User: The target is a DeoR/GntR family transcriptional regulator from Enterobacteriaceae, possibly just one domain.

Target sequence: MADFRADYLVTSVGAIESDGALMEFDVNEANVVKTMMAHARNILLVADHTKYHASAAVEIGNVAQVTALFTDELPPAALKSRLQDSQIEIILPQEDA

Starting nanobody, numbered sequentially: QVQLVESGGGSVQAGGSLRLSCAASGSTSSILVTGWYRQAPGKQRELVAAIFFNGFTIYADFVKGRFTISRDNAKNTVYLQMNSLKPEDTAVYYCKAIAPKDPTRPRLESYWGQGTQVTVSS

A model of the two together, with the target as the first chain:
């Protein structure tokens, strides 16, 4: 609810680079997201697979700041390893039986 | 701890509509995201739609605007409005909630309902 959930930010990005950089296309959007991320204890990142291959110019942060990634496909191997090393949960749309 | 109870399933003819409900109880103020999954016999559970506490929604590609997820915070209930139903939508539909186990730690836990059957006939 309000107090408990105030520790969580749900956000998206324009791109995620293999070194973990979080990127946006628009400077105004990037400034807003960057400010919100600076005030959040926990960040829930929502990004589909197109973000792993996109190119954007404005760096807003790094996956190391993220608590969990909600995505549709596993990230490319280099990024996946970086997320696992940082103990970032990756939440997929399919569940194995 | 979070408990989820699905309802609203049933049998309907192709082209029909159903509204599924997922009622949450327990530590409901800690829920970060609630999703609907479905499982046809012999297949994996697949995401249908999800709604985050801030109102963000996601939909699987096969939904194509036919289903709408929504939330009534006063009732701690998440709905899946299913329109233009097709026989391939026949499955058990499960509600899943994701919440932190401990408000001071980032580890997330998943909670599942028992499922509700949706059967779509021609």
């Amino acid at each position: 609810m309000a107090d408990f959930r105030a520790d969580y930010l749900v956000t998206s990005v324009g791109a995620i680079e293999s070194d973990g950089a979080l990127m946006e296309f628009d400077v105004n959007e990037a400034n807003v997201v960057k400010t919100m991320m600076a005030h959040a204890r926990n960040i829930l990142l929502v990004a589909d697979h197109t973000k792993y291959h996109a190119s954007a110019a404005v760096e807003i942060g790094n996956v190391a700041q993220v608590t969990a990634l909600f995505t549709d496909e596993l990230p490319p191997a280099a990024l996946k390893s970086r997320l696992q090393d940082s103990q970032i949960e990756i939440i997929l749309p399919q569940e194995d039986a | 701890q979070v408990q989820l109870v699905e309802s609203g399933g049933g049998s309907v003819q192709a082209g029909g509509s159903l509204r599924l409900s997922c009622a949450a109880s327990g530590s409901t103020s800690s829920i970060l995201v609630t999703g609907w999954y479905r499982q046809a016999p012999g297949k994996q559970r697949e995401l249908v739609a999800a709604i985050f506490f801030n109102g963000f929604t996601i939909y699987a590609d096969f939904v194509k605007g036919r289903f709408t997820i929504s939330r009534d915070n006063a009732k701690n209930t998440v709905y899946l409005q299913m329109n233009s139903l097709k026989p391939e939508d026949t499955a058990v539909y499960y509600c899943k909630a994701i919440a932190p186990k401990d408000p001071t730690r980032p580890r997330l836990e998943s909670y599942w309902g028992q499922g509700t059957q949706v059967t779509v006939s021609s």

Advisor: All structures and binding effects here are computational predictions, not experimental measurements.

User: What does changing the nanobody's phenylalanine 56 to threonine do?

Advisor: This CDR2 residue only grazes the target's Val10. The predicted effect is positive, so the mutant becomes the baseline. Thr56 grazes Val10 too, leaving the gain unexplained by contacts, though a small polar group may suit a largely unburied position.

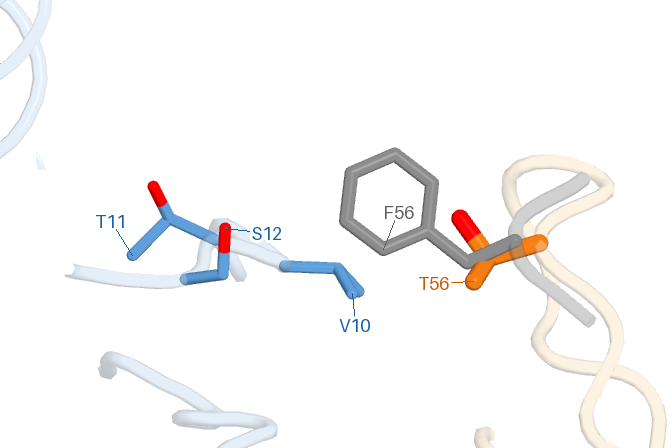
Phenylalanine 56 to threonine near target Val10, Thr11 and Ser12, with the old side chain gray, the new one orange and the target blue. Here and below, any dashes link polar atoms that lie close in one sampled model; the description keeps to bonds found in a majority of the models.

User: What about isoleucine 58 to proline with proline 100 to valine?

Advisor: Ile58 in CDR2 brushes target Val46, and Pro100 in CDR3 rests against target Phe4 and Tyr8. The pair is expected to reduce affinity and is dropped. Val100 keeps both partners, while Pro58 has none. Moving prolines may disturb the backbone at either site.

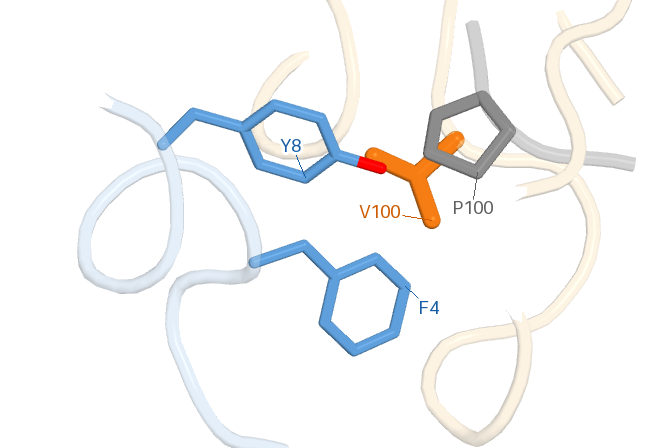
Proline 100 to valine beside target Phe4 and Tyr8.

User: And leucine 32 to methionine, valine 33 to methionine and lysine 96 to arginine?

Advisor: In CDR1, Leu32 contacts target Tyr8 and Leu44, and Val33 contacts target Phe70. CDR3's Lys96 forms a salt bridge with target Glu95. The predicted effect is negative, so the baseline stands. Those contacts survive and Met32 adds target Arg5, but framework Tyr37 shifts from target Glu95 to Pro93. The longer side chains may fit less neatly.

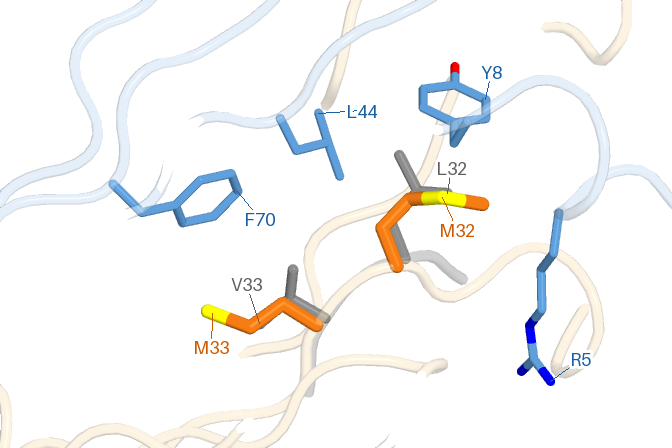
Leucine 32 to methionine and valine 33 to methionine, with target Arg5, Tyr8, Leu44 and Phe70.

User: How about serine 29 to tyrosine, phenylalanine 52 to tryptophan and proline 106 to lysine?

Advisor: Ser29 in CDR1 makes a backbone hydrogen bond with target Arg5. Phe52 in CDR2 covers the target's strand residues Val10, Val46 and Phe70, while CDR3's Pro106 skims target Tyr8, Asn42 and Thr67. Affinity is expected to fall sharply, and the mutant is discarded. Tyr29 loses the bond and Lys106 touches little. Trp52 keeps its partners, but the nanobody's Ile98 leaves target Phe70, possibly through crowding.

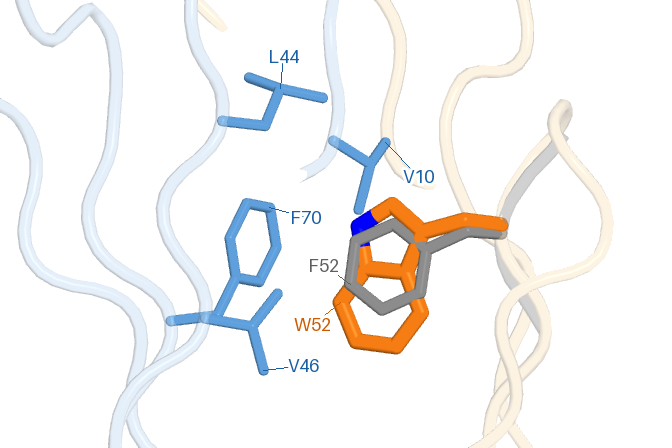
Phenylalanine 52 to tryptophan among target Val10, Leu44, Val46 and Phe70.

User: What does proline 106 to arginine do alone?

Advisor: Pro106 has only those glancing contacts. The predicted effect is neutral, and the baseline stays. Arg106 merely brushes target Asn42, Val66, Thr67 and Gln87, apparently too lightly to matter.

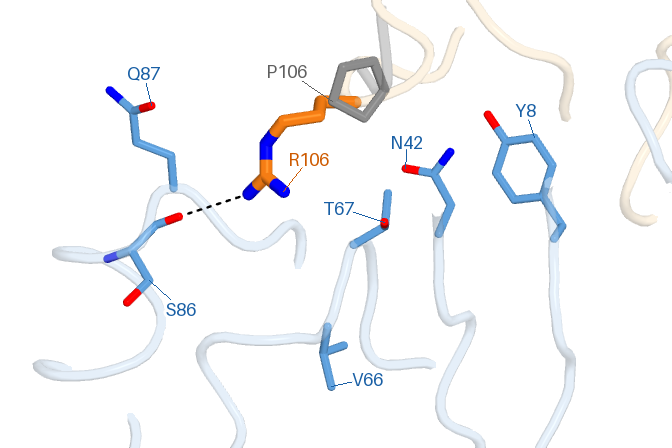
Proline 106 to arginine near target Asn42, Val66, Thr67 and Gln87.

User: And serine 30 to leucine, phenylalanine 53 to glutamate and arginine 107 to histidine?

Advisor: Ser30 in CDR1 meets target Phe4, Phe53 in CDR2 lies against target Arg5, Tyr8 and Val10, and Arg107 in CDR3 grazes target Glu89. The predicted effect is strongly negative, so none is kept. Leu30 still meets Phe4, but His107 has no lasting partner and Glu53 retains only Val10. Trading an aromatic ring for a charge plausibly costs the most.

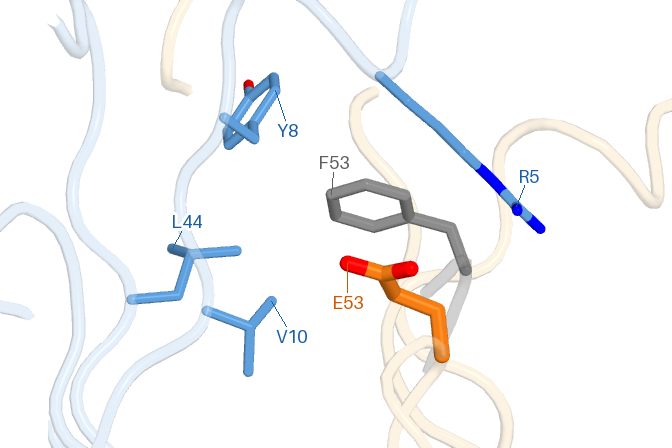
Phenylalanine 53 to glutamate, with target Arg5, Tyr8, Val10 and Leu44.

User: What about proline 100 to isoleucine with leucine 108 to histidine?

Advisor: Pro100 sits against target Phe4 and Tyr8. CDR3's Leu108 leans on target Glu89 and shares a backbone hydrogen bond with it. This mutant is expected to reduce affinity greatly and is set aside. Ile100 keeps its partners, while His108 hydrogen-bonds to Glu89 without the packing. Lost nonpolar contact or lost proline rigidity could be responsible.

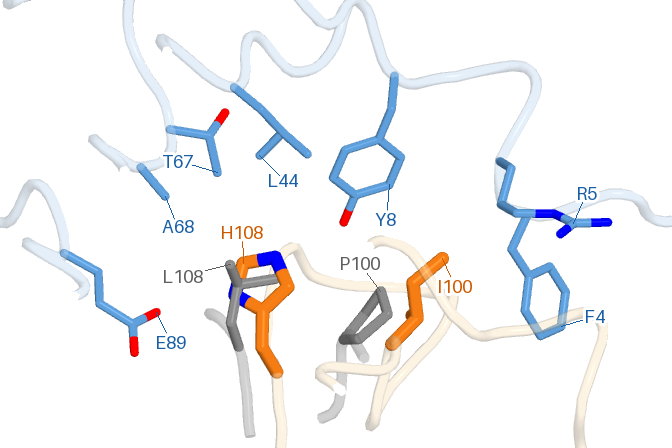
Leucine 108 to histidine and proline 100 to isoleucine, with target Phe4, Tyr8 and Glu89.

User: Suppose we combine leucine 32 to isoleucine, asparagine 54 to leucine and leucine 108 to isoleucine?

Advisor: Leu32 touches target Tyr8 and Leu44, CDR2's Asn54 touches target Val10, and Leu108 holds target Glu89. The predicted effect is very negative, and the baseline remains. No reliable binding arrangement emerges, so contacts offer no explanation. Isoleucine branches closer to the backbone than leucine and may fit poorly.

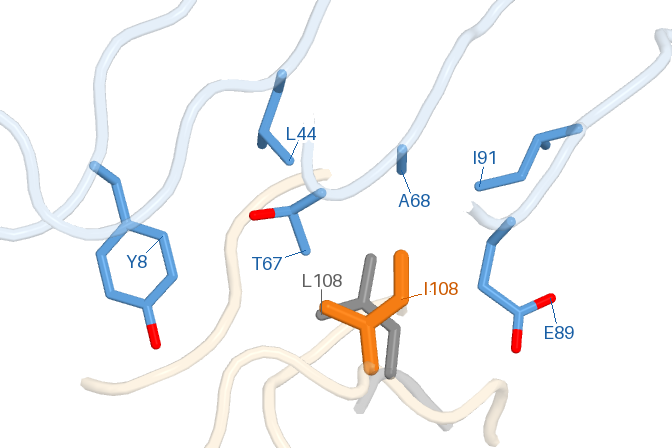
Leucine 108 to isoleucine near target Tyr8, Leu44 and Glu89.

User: What about serine 29 to asparagine?

Advisor: Ser29 has its backbone bond with Arg5 in the target's helix. Expected affinity is essentially unchanged, and serine stays. Asn29 makes the same bond, which probably needs no particular small polar side chain.

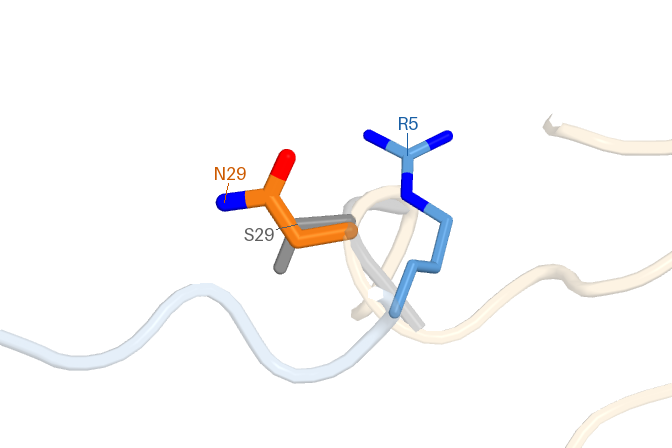
Serine 29 to asparagine beside target Arg5.

User: And serine 30 to tryptophan with isoleucine 98 to glutamate?

Advisor: Ser30 contacts target Phe4, and CDR3's Ile98 nestles against target Phe70 and Ile91. A large reduction in affinity is expected, so neither is adopted. Trp30 still reaches Phe4, but Glu98 gives up both hydrophobic partners and lies near target Glu95, where like charges probably repel.

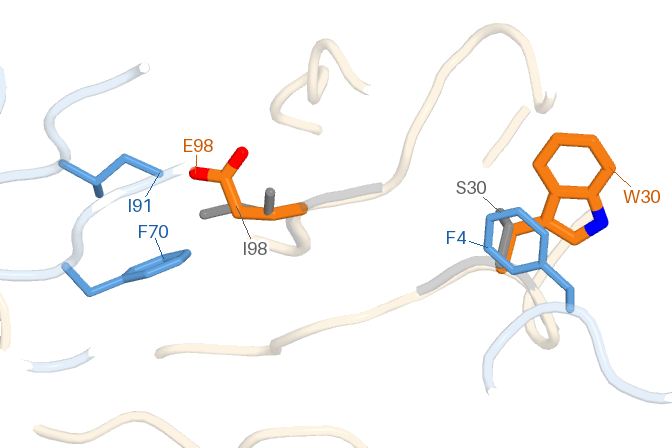
Isoleucine 98 to glutamate and serine 30 to tryptophan, with target Phe4, Phe70 and Ile91.

User: How does leucine 32 to valine with leucine 108 to tyrosine fare?

Advisor: Leu32 rests on target Tyr8 and Leu44, and Leu108 on target Glu89. The predicted effect is heavily negative, leaving the baseline in place. The complex cannot be modelled with confidence. Valine may be too short, or tyrosine too bulky.

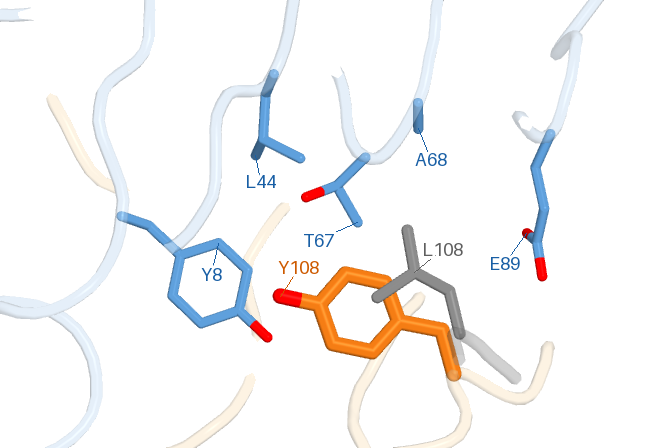
Leucine 108 to tyrosine, overlaid on the baseline pose near target Tyr8, Leu44 and Glu89.

User: What about asparagine 54 to aspartate with arginine 105 to proline?

Advisor: Asn54 contacts target Val10, while CDR3's Arg105 has no stable partner. The pair is expected to enhance affinity and forms the new baseline. Asp54 keeps Val10, and Pro105 gains no steady contact. Nearby, the nanobody's Pro106 settles against target Asn42 and its Pro103 leaves target Phe4. Proline may favorably stiffen the loop, but neither edit is isolated.

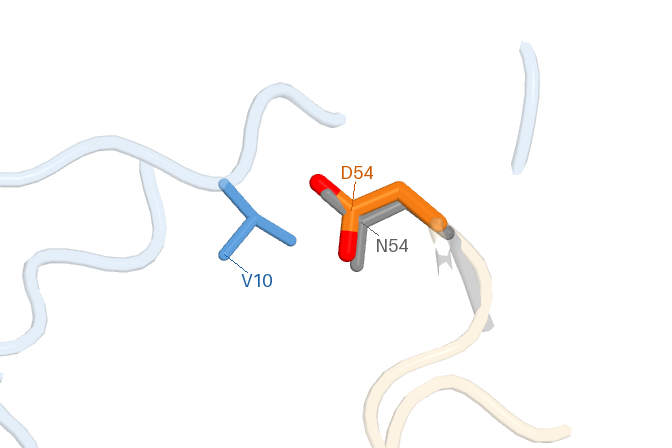
Asparagine 54 to aspartate beside target Val10.

User: And serine 29 to valine with phenylalanine 52 to valine?

Advisor: Ser29 bonds with target Arg5, and Phe52 now spans target Val10, Leu44, Val46 and Phe70. The predicted effect is severely negative, and both edits are dropped. The binding geometry becomes uncertain. Valine probably cannot cover the ring's broad hydrophobic patch, though the edit at 29 may contribute.

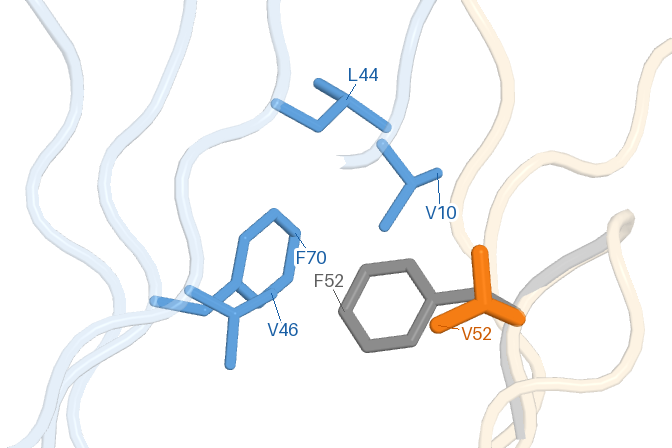
Phenylalanine 52 to valine, overlaid on the baseline pose among target Val10, Leu44, Val46 and Phe70.

User: What about leucine 32 to isoleucine, phenylalanine 52 to isoleucine and leucine 108 to arginine?

Advisor: Leu32 and Phe52 flank target Leu44, while Leu108 now only skims target Tyr8, Leu44, Ala68 and Glu89. Together the edits are expected to reduce affinity steeply, so the baseline holds. No dependable placement is found, perhaps because several nonpolar side chains change shape or character at once.

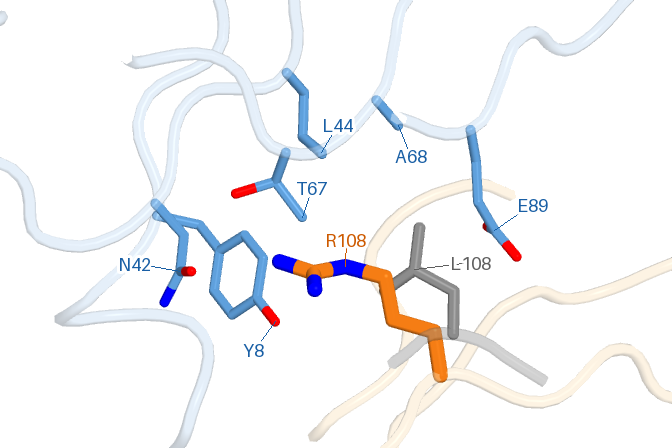
Leucine 108 to arginine, overlaid on the baseline pose near target Tyr8, Leu44, Ala68 and Glu89.

User: How about serine 29 to aspartate, alanine 99 to leucine and proline 106 to arginine?

Advisor: Ser29 bonds with target Arg5, CDR3's Ala99 has no regular contact, and Pro106 lies against target Asn42 and Thr67. The predicted effect is positive, making this the baseline. Asp29 keeps the backbone bond, and Leu99 stays clear of the target. The nanobody's Arg106 and Arg107 hydrogen-bond to the backbones of target Val66 and Gln87, respectively. These bonds may help, but Arg106 alone was neutral earlier, so the accompanying edits or the changed loop probably matter.

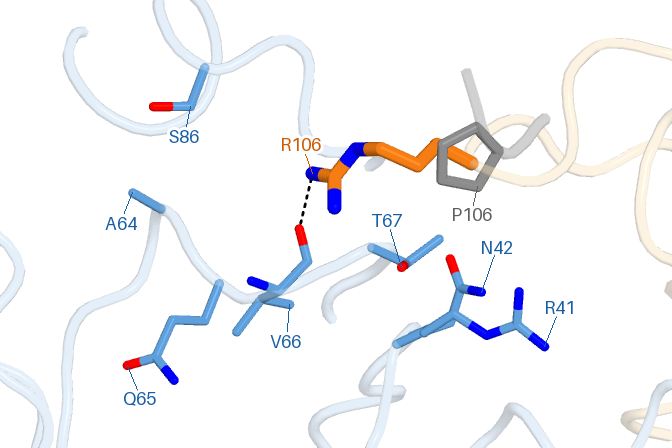
Proline 106 to arginine near target Asn42, Val66 and Thr67.

User: And threonine 57 to isoleucine with arginine 107 to lysine?

Advisor: CDR2's Thr57 has no persistent contact, while Arg107 hydrogen-bonds to target Gln87, including its backbone. Little change in affinity is expected, so the baseline is retained. Neither new residue holds the target, though the nanobody's Ile58 now meets target Val46. That may compensate, or the lost bonds may matter little.

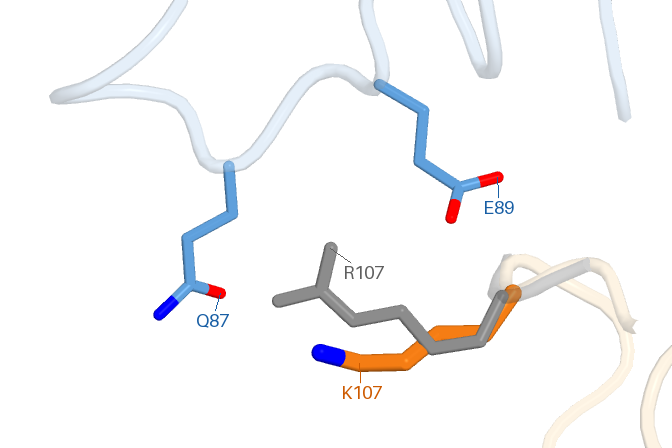
Arginine 107 to lysine near target Gln87 and Glu89.

User: Which design is best overall, and what does this target want?

Advisor: The best carries Asp29, Asp54, Thr56, Leu99, Pro105 and Arg106. It is expected to enhance affinity greatly over the start, with a confidently modelled interface.

Final sequence: QVQLVESGGGSVQAGGSLRLSCAASGSTDSILVTGWYRQAPGKQRELVAAIFFDGTTIYADFVKGRFTISRDNAKNTVYLQMNSLKPEDTAVYYCKAILPKDPTPRRLESYWGQGTQVTVSS

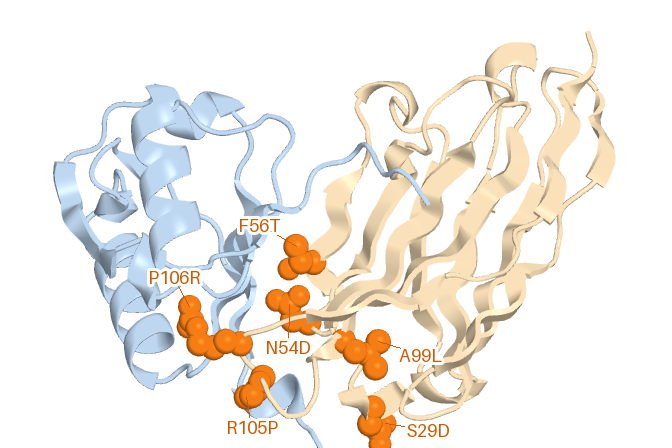
The final complex, with the target pale blue, the nanobody pale orange and side chains differing from the start as orange spheres.

The predictions favor keeping the nanobody's hydrophobic cover over target Tyr8, Val10, Leu44, Val46 and Phe70: phenylalanines at 52 and 53, aliphatic Leu32, Val33 and Ile98, and rigid Pro100. They also favor Leu108 beside target Glu89. In the final model, framework Tyr37, Gln44, Arg45, Leu47 and Trp112 hold the target's loop from Pro93 to Asp96, and the nanobody's Lys96 pairs with target Glu95.

Predicted gains come around the edges, with small polar or acidic residues at nanobody positions 29, 54 and 56 and a CDR3 bearing Leu99, Pro105 and Arg106. The predictions disfavor glutamate at 53 or 98, resizing Phe52, and replacing Leu32, Pro100 or Leu108, although each of these warnings rests on mutants with several edits.